A nanobody against a Flavobacterium lipocalin-like protein

The surface this nanobody covers is mostly β-strand, with a short helical stretch and a loop alongside, and it belongs to a lipocalin-like domain-containing protein from Flavobacterium. All structures and binding outcomes described here are computational predictions, and none has been measured.

Target sequence: MKKMKFVLLAAAGCLVLACDDERTTGNHDITGTYNLTAFNAPRAVDYDEDGVSSINLMEESRCFDDSRITINRDGTYILEENFISIQGTISFCDARVTKGTWTRSENSLTTTSDLDNDIVVNHYVFKTGNGMSGNTMTMITPNTSFPVRDGSGNPQSSSGTVGVTYTENPDNSY

Starting nanobody: DVQLQESGGGLVQAGGSLRLSCAASGSLSDADSVGWWRQAPGKEREFVARIYRYGLILLADSVKGRFTISIDSAENTLALQMNRLKPEDTAVYYCFARYDLGYWGQGTQVTVSS

Predicted structure:
């Protein structure tokens, strides 16, 4: 049995308005590797139970470490996601890889998966760095699962608007 | 419903090798993916290696070049060949198979002494 999953970014058109004046012409080449720097839940979560809640779940679990997206010059991309998965009462670090093609229109990056099942189209808002910060790609997705804990500390899934940001190392722009 | 049994764990010196095996009561070729996770005391259970039904293999960065995952379709077993073992590889290793639901094995201890 196949479950149909679509990740939709309804605000992609609005996000291409890019209000920043920090654009530089030297950052038009978007190829490279972007590391996950934010996995933002719609509210703060204390998932590691250290008494400090965070909206950025990367501060709450090492499961997200080494997540990255690679944008290749040949028009392909590889997305390597590390994340928290919950099966029953067991919480664990999980991983997946997605491959496909990408296109760009100004401040918008669109990825299309070409794995042998469902087609998934994702839209990122691309923001160029200014020599002091790296380029970023951000996707905001409504109705997306994120991990929480109930009052007894048991892992649970909640749903809401999740934002993910991938950031390129500025040194790679040399 | 689906039962998974790991075997092959044990104590090994650093630099050594072990081969883990997982026997399944259901056909592994029918699973969406099958793989290995591991858990050290006080740590989150973490991904090690996975095979998707369409043949793609994914390995955690920490084990690339050292571990190999495979399915023996005739024996209906999932294997993890672990080479150049390090003390950091010490953990309970779990077989996992995802059909519509996910199913875990009971785990096998791997201990790598320095």
């Amino acid at each position: 049995m196949k479950k149909m999953k679509f990740v939709l970014l309804a605000a992609a058109g609005c996000l291409v308005l890019a209000c920043d004046d920090e654009r530089t012409t030297g950052n038009h080449d978007i190829t490279g590797t972007y590391n996950l720097t934010a996995f933002n839940a719609p509210r703060a979560v204390d998932y590691d139970e250290d008494g400090v809640s965070s909206i950025n779940l990367m501060e709450e679990s090492r499961c997200f470490d080494d997540s990255r997206i690679t944008i290749n010059r040949d028009g392909t991309y590889i997305l390597e996601e590390n994340f928290i998965s919950i099966q029953g009462t067991i919480s664990f670090c999980d991983a997946r890889v997605t491959k496909g093609t990408w296109t760009r229109s100004e401040n918008s990056l669109t990825t299309t998966s070409d794995l042998d099942n469902d087609i998934v189209v994702n839209h990122y808002v691309f923001k160029t760095g200014n020599g002091m910060s790296g380029n970023t790609m951000t996707m905001i997705t409504p109705n997306t699962s994120f991990p929480v804990r109930d009052g007894s500390g048991n892992p649970q899934s909640s749903s809401g608007t999740v934002g993910v940001t991938y950031t390129e190392n500025p040194d790679n722009s040399y | 419903d689906v039962q998974l049994q790991e075997s092959g764990g044990g104590l090994v010196q650093a630099g050594g090798s072990l081969r883990l095996s997982c026997a399944a009561s259901g056909s592994l070729s029918d699973a969406d993916s099958v793989g290995w996770w591991r858990q050290a005391p006080g740590k989150e259970r973490e991904f090690v290696a996975r095979i998707y039904r369409y043949g793609l293999i994914l390995l955690a960065d920490s084990v690339k070049g050292r571990f190999t995952i495979s399915i023996d379709s005739a024996e209906n077993t999932l294997a993890l060949q672990m080479n150049r073992l390090k003390p950091e590889d010490t953990a309970v290793y779990y077989c996992f198979a995802r059909y519509d639901l996910g199913y875990w094995g009971q785990g096998t201890q791997v201990t790598v002494s320095s």

Residues are numbered sequentially along each chain, without an antibody numbering scheme. In the starting model, much of the contact comes from the nanobody's framework. Its Arg45 and Phe47 make backbone-to-backbone hydrogen bonds with target Cys93, while its Trp37 and Trp104 lie against target Phe92. From CDR2, Arg50 forms a salt bridge with target Asp94, and Leu58 rests on the target's Ala95, Arg96 and Val97. Each mutant is made from the working design, the best so far, and compared with it.

1. D100P, in CDR3, is predicted to stabilize the complex. The binder's Asp100 only grazes target Lys3, and the proline has no lasting contact with the target. Proline removes a charge and restricts the backbone, so it may act on the shape of the loop, but the contacts do not explain the gain. This mutant becomes the working design.

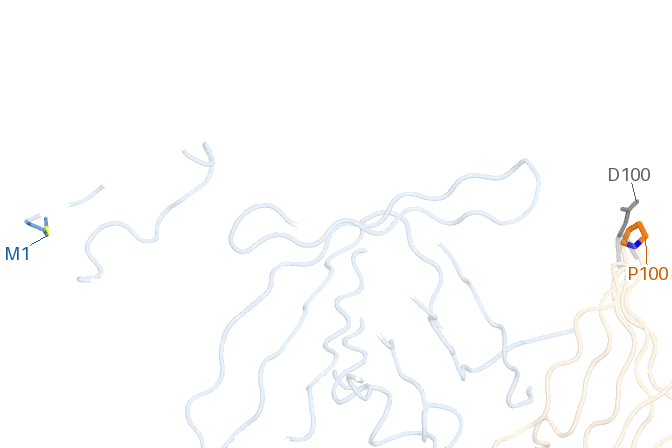
The D100P substitution with target Met1, showing the old side chain in gray, the new one in orange and the target in blue. Here and below, any dashes link polar atoms that lie close in one sampled model; the text follows the consensus of the predictions, so the two can differ.

2. With L101D, at the next CDR3 position, computed binding goes up. Neither the leucine nor the aspartate holds a steady contact with the target. A charged group may suit this part of the loop better than a hydrophobic one, although the interface offers no direct explanation. Asp101 is carried forward along with Pro100.

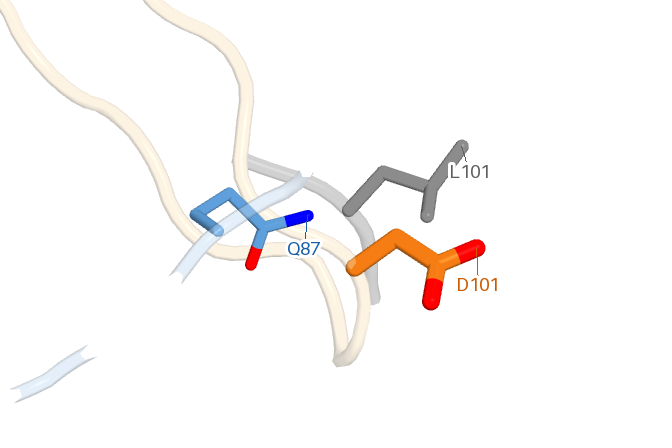
The L101D substitution, drawn with target Gln87.

3. G102H, also in CDR3, is strongly disfavored by the calculation. The binder's Gly102 hydrogen-bonds to target Gln87 through its backbone, and histidine keeps that bond while laying its ring against the same residue. Other contacts appear, including a salt bridge from binder Lys64 to target Glu80. However, binder Arg45 and Trp104 both leave target Ile90, and binder Glu44 loses a hydrogen bond to the backbone of target Arg62. I infer that a side chain here disturbs the way the loop and the nearby framework sit on the target. Glycine stays.

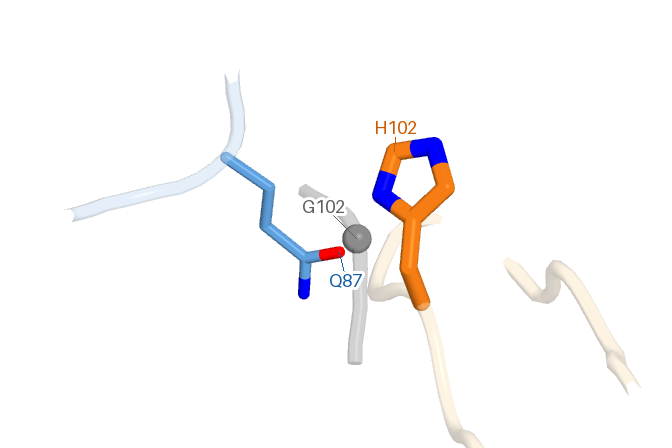
The G102H substitution beside target Gln87.

4. L58F/G102H pairs that histidine with a CDR2 substitution, and the modelled interaction gets much weaker. Phe58 keeps the leucine's contacts with target Ala95, Arg96 and Val97 and extends to Glu80, while His102 meets target Gln87 as before. The pose shifts, bringing binder Tyr52 onto target Val97, and the same contacts with target Ile90 and Arg62 disappear. Since histidine alone carries a large penalty, this pair says little about the phenylalanine. Neither substitution is kept.

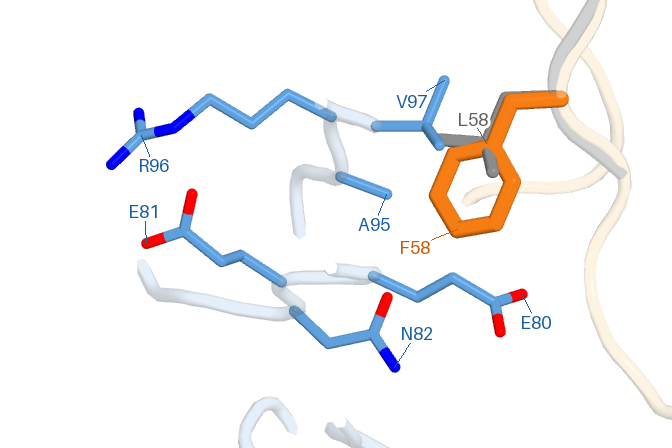
The L58F substitution of the double mutant, with the old binder laid onto the new pose, among target Glu80, Ala95, Arg96 and Val97.

5. L58W is predicted to destabilize the complex. Where the binder's leucine covers target Ala95, Arg96 and Val97, tryptophan retains only Val97 and reaches across to Ile78 and Glu80. Binder Tyr54 and Leu56 pick up contacts with target Asp116 and Val97 respectively, but the framework again lets go of target Ile90 and Arg62. The indole seems too large to sit where leucine does, and the working design keeps Leu58.

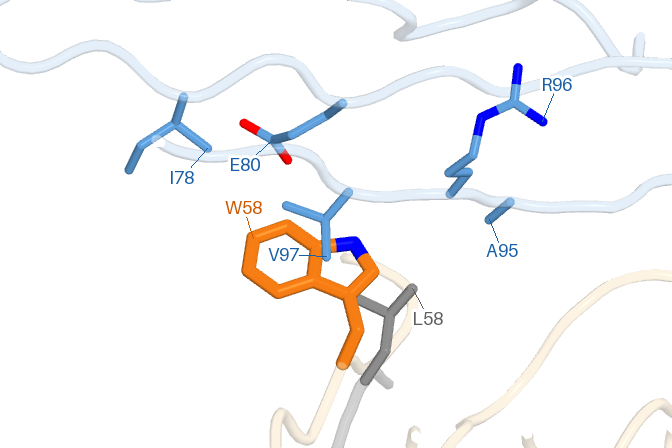
The L58W substitution with target Ile78, Glu80, Ala95, Arg96 and Val97.

6. For L58F on its own, computed binding goes down. The ring preserves the leucine's contacts and adds target Glu80, and binder Lys64 gains a salt bridge to that glutamate. In exchange, binder Glu44 loses its hydrogen bonds to target Ser61 and Arg62, and binder Trp104 comes off target Ile90. Extra bulk at position 58 appears to be paid for elsewhere in the interface, so the mutant is set aside.

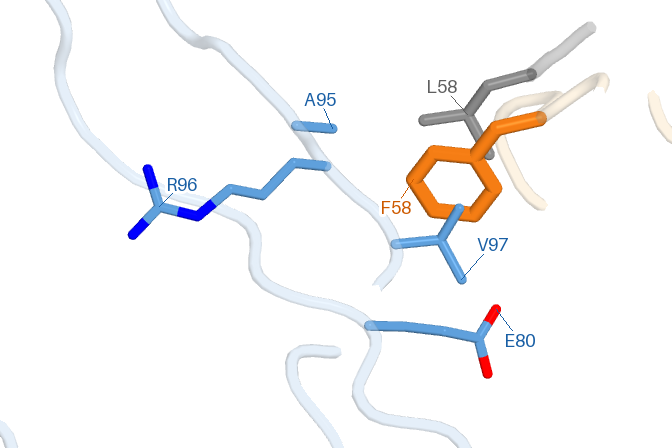
The L58F substitution with target Glu80, Ala95, Arg96 and Val97.

7. F96Y adds a hydroxyl to a CDR3 ring and is predicted to destabilize the complex greatly. The binder's Phe96 lightly brushes target Gln87 and Phe92. Tyrosine makes a hydrogen bond to Gln87, while binder Glu44 loses its bond to the backbone of target Arg62. These changes hardly account for so large a drop. Perhaps the site prefers a nonpolar ring, since a sheltered hydroxyl can cost more in lost hydration than its new bond returns. Phe96 is retained.

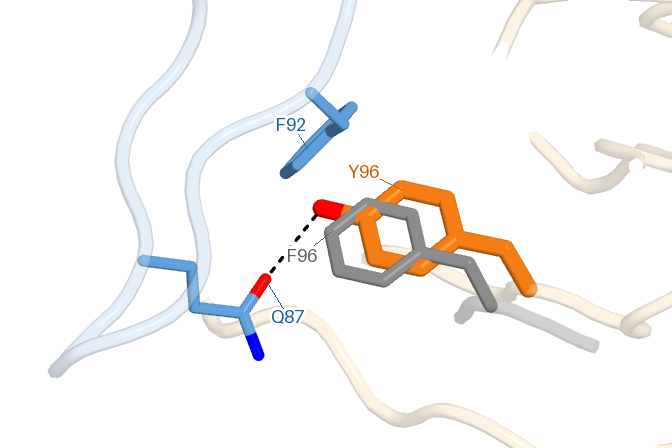
The F96Y substitution next to target Gln87 and Phe92.

8. The calculation favors R53S/P100D, which shortens a CDR2 side chain and restores the original aspartate in CDR3. Neither position is in steady contact with the target before or after. The difference shows up around target Gln87, which trades its bond to the backbone of binder Gly102 for hydrogen bonds with binder Arg98 and Asp101. CDR3 seems to settle differently, but the credit cannot be divided between the two substitutions. Evidently proline is dispensable in this background. The working design now has Ser53, Asp100 and Asp101.

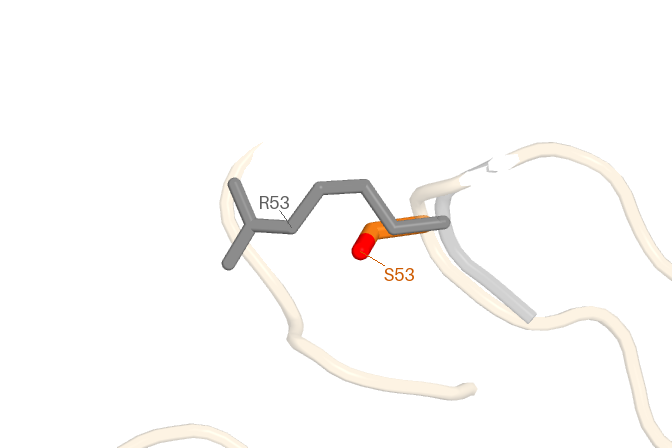
The R53S substitution, with no target residue close enough to be drawn.

9. With R50A/R98S, computed binding falls sharply, and the binder can no longer be placed reliably on the target. Before the change, Arg50 in CDR2 forms a salt bridge with target Asp94 and a hydrogen bond to the Ala95 backbone, and Arg98 in CDR3 bonds to target Gln87. Alanine and serine have neither the reach nor the charge of arginine. Losing these polar links is the likely cause, though either substitution could dominate. Both arginines stay.

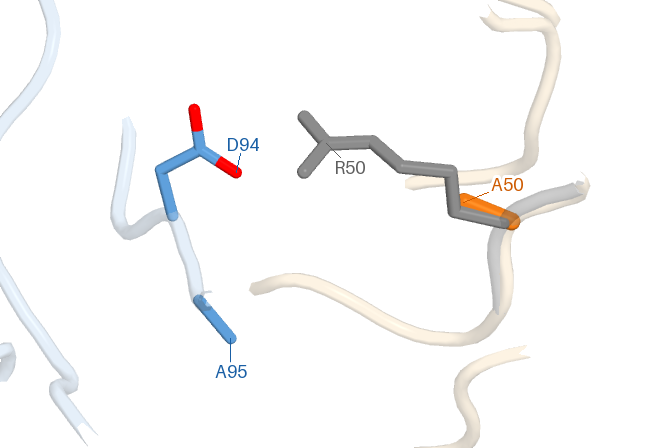
The R50A substitution near target Asp94 and Ala95, with the mutant laid onto the earlier design's pose.

10. L58V makes the modelled interaction weaker. Valine is still hydrophobic but is a carbon shorter, and it touches target Val97 without reaching Ala95 or Arg96. Binder Tyr54 gains a contact with target Asp116, which apparently does not compensate. Taken with the aromatic mutants, this suggests that size and shape matter here as well as hydrophobicity. Leucine remains.

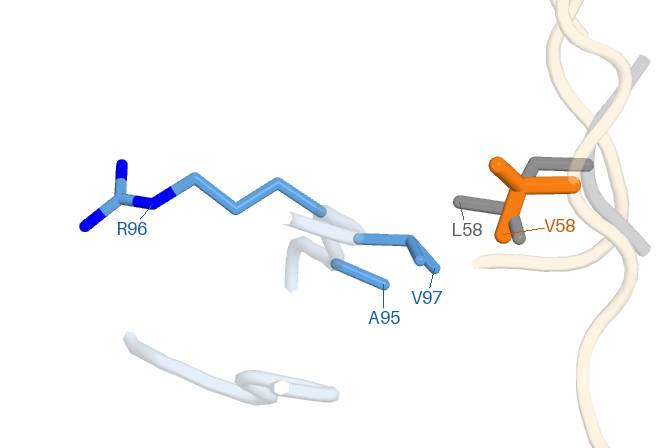
The L58V substitution with target Ala95, Arg96 and Val97.

11. L58S is disfavored by the calculation. The small, polar serine keeps no steady contact with the target, so the patch formed by Ala95, Arg96 and Val97 loses the cover that the binder's leucine gives it. Nothing else changes appreciably, which makes lost packing the simplest reading. The working design is unchanged.

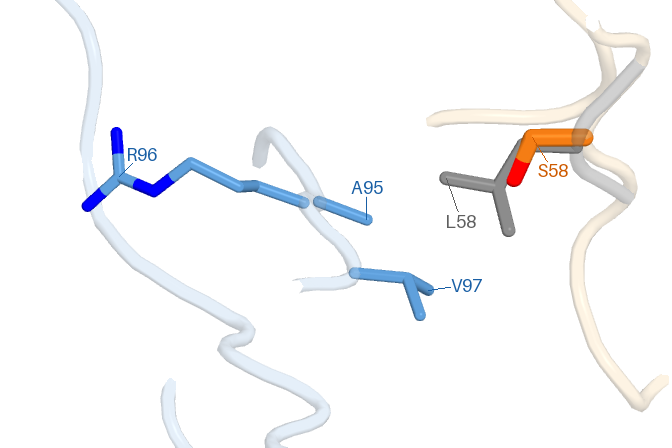
The L58S substitution with target Ala95, Arg96 and Val97.

12. F96D is predicted to destabilize the complex severely, leaving no trustworthy docked arrangement. In the current working design, the binder's Phe96 lies against target Gln87. Aspartate removes the ring and puts a charge in its place. Together with the tyrosine result, this points to a position that tolerates polarity poorly, whether because of the interface or because the ring supports CDR3. The substitution is dropped.

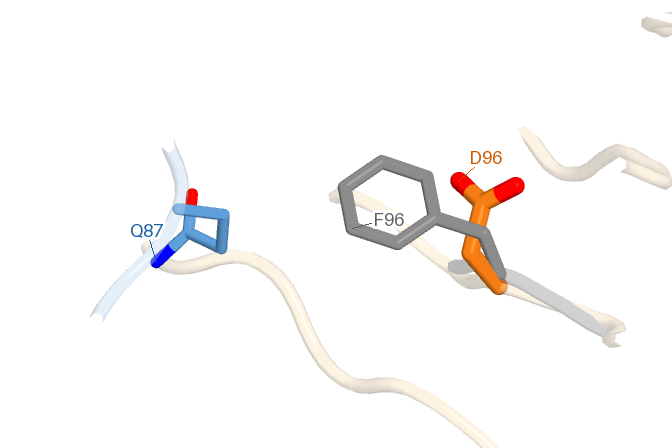
The F96D substitution near target Gln87, with the mutant laid onto the earlier design's pose.

13. Computed binding drops a long way with R50Y/Y52S, both in CDR2. Tyr50 only skims target Ala95, Arg96 and Val97, giving up the arginine's salt bridge to Asp94 and its bond to the Ala95 backbone. Ser52 loses the tyrosine's light touch on target Ala95 and Arg96. Binder Arg98 now pairs with target Asp94, but framework contacts with target Ser61, Arg62 and Ile90 are lost. Either substitution could be responsible, and neither is carried forward.

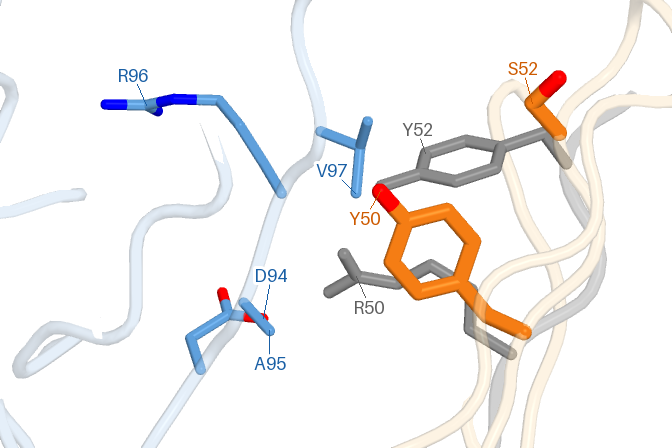
The R50Y and Y52S substitutions with target Asp94, Ala95, Arg96 and Val97.

14. The modelled interaction gets far weaker with G102D. The binder's glycine now makes only glancing contact with target Gln87, and the aspartate presses against it. As it does, binder Phe96 and Arg98 lose their hold on Gln87, and binder Arg45 leaves target Ile90. Binder Asp61 also comes close to target Asp66, a like charge. As with histidine, the new side chain seems to displace more useful contacts than it supplies, and Gly102 is kept.

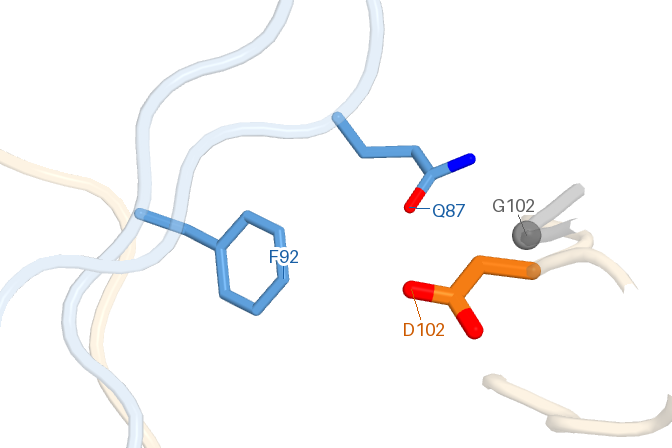
The G102D substitution with target Gln87 and Phe92.

15. G102S is heavily disfavored by the calculation. Serine just grazes target Gln87, much as glycine does, yet the binder loses the same contacts with Gln87 and Ile90 as in the aspartate mutant. Because even a small, neutral side chain does this, charge or large size cannot be the whole story. The loop probably needs either the space or the backbone angles that glycine allows, and the glycine stays.

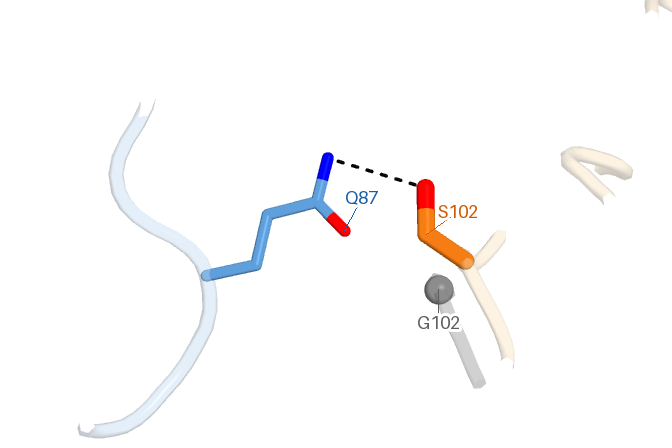
The G102S substitution beside target Gln87.

16. Y52S alone is predicted to destabilize the complex substantially. The binder's tyrosine has only marginal contact with target Ala95 and Arg96, and serine has none that persists. So small a loss does not explain the result, although the ring might help hold CDR2 in shape. It also means that the large drop with R50Y/Y52S cannot be pinned on position 50. Tyr52 remains in the working design.

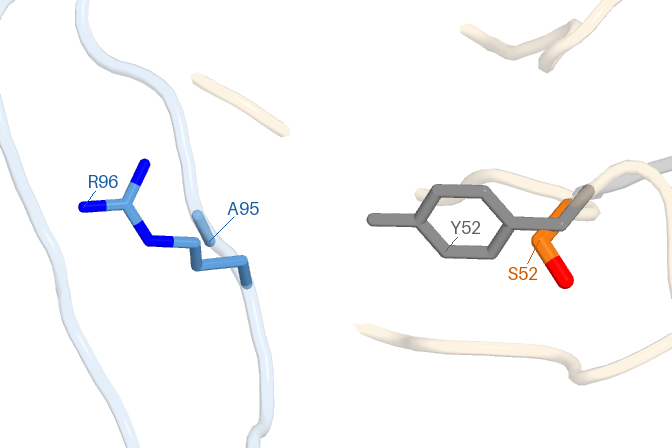
The Y52S substitution with target Ala95 and Arg96.

17. R50H/Y52R sends computed binding steeply down. His50 hardly reaches target Ala95 and does not replace the salt bridge to target Asp94. Arg52 gives up the tyrosine's light contacts and forms its own salt bridge with target Asp116, while binder Glu44 no longer rests against target Ser61. A salt bridge elsewhere does not appear to make up for the native pair, though the individual costs are unresolved. The mutant is not kept.

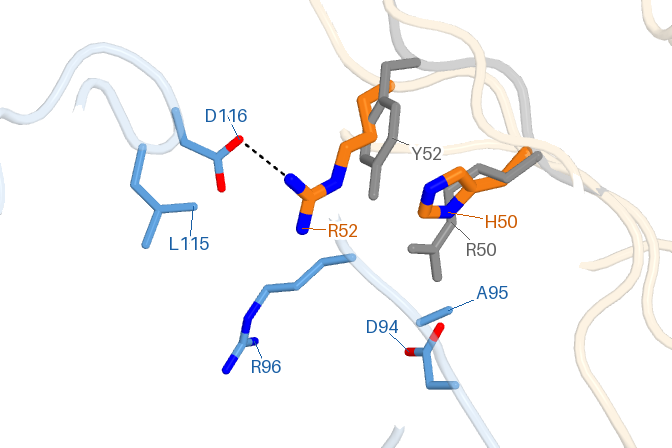
The R50H and Y52R substitutions with target Asp94, Ala95, Arg96, Leu115 and Asp116.

18. L58W, now in the background with Ser53 and Asp100, weakens the modelled interaction. Tryptophan again exchanges target Ala95 and Arg96 for Ile78 and Glu80 while keeping Val97. Binder Tyr54 and Leu56 gain the same contacts as before, and binder Glu44 loses its packing against target Ser61 and its bond to Arg62. The preference for leucine thus holds in both backgrounds, and it stays.

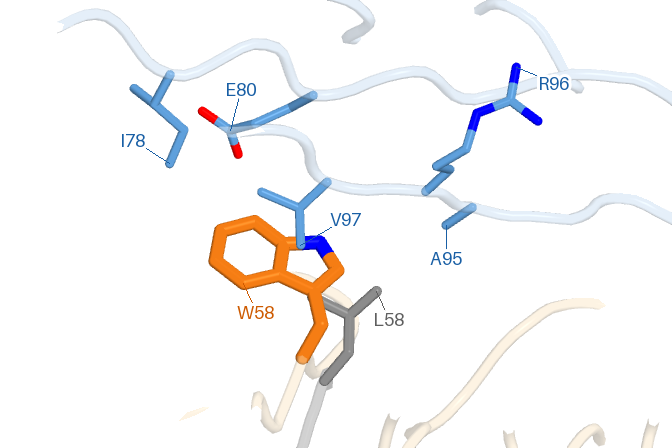
The L58W substitution in this background, with target Ile78, Glu80, Ala95, Arg96 and Val97.

The best design overall is mutant 8, which differs from the start by R53S/L101D. Its interface is modelled with confidence, and its predicted binding is much stronger than that of the starting nanobody.

Final nanobody: DVQLQESGGGLVQAGGSLRLSCAASGSLSDADSVGWWRQAPGKEREFVARIYSYGLILLADSVKGRFTISIDSAENTLALQMNRLKPEDTAVYYCFARYDDGYWGQGTQVTVSS

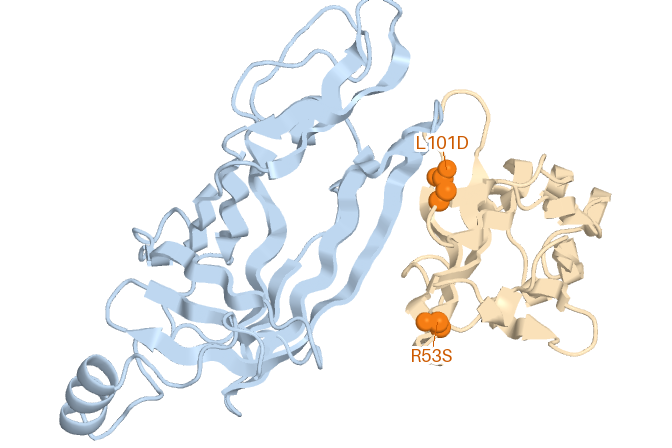
The whole final complex, with the target in pale blue, the binder in pale orange and the side chains that differ from the start as orange spheres.

On this target, the predictions favor a binder that lies along the strand from Ile90 to Val97. The binder's Arg45 and Phe47 pair with the backbone of target Cys93, and its Trp37, Arg45 and Trp104 cover target Phe92, the latter two also reaching Ile90. Alongside, binder Glu44 bonds to target Ser61 and Arg62, and binder Asp61 pairs with target Arg68. These framework positions were never varied, so their importance is inferred from the models.

In CDR2, the calculation favors a medium-sized aliphatic side chain at position 58, with leucine ahead of both larger and smaller replacements, and it prefers tyrosine to serine at 52. Arginine at 50 suits target Asp94, although it was only ever replaced together with another residue. In CDR3, the favored arrangement is a nonpolar ring at 96 and glycine at 102, with Arg98 and Asp101 hydrogen-bonding to target Gln87.

The changes to avoid are a side chain at 102, polarity at 96, a change of size at 58, and removal of Tyr52 or of both Arg50 and Arg98. The predicted gains all come from positions with little or no direct contact when they were changed, whereas adding a contact at an occupied site repeatedly costs others elsewhere.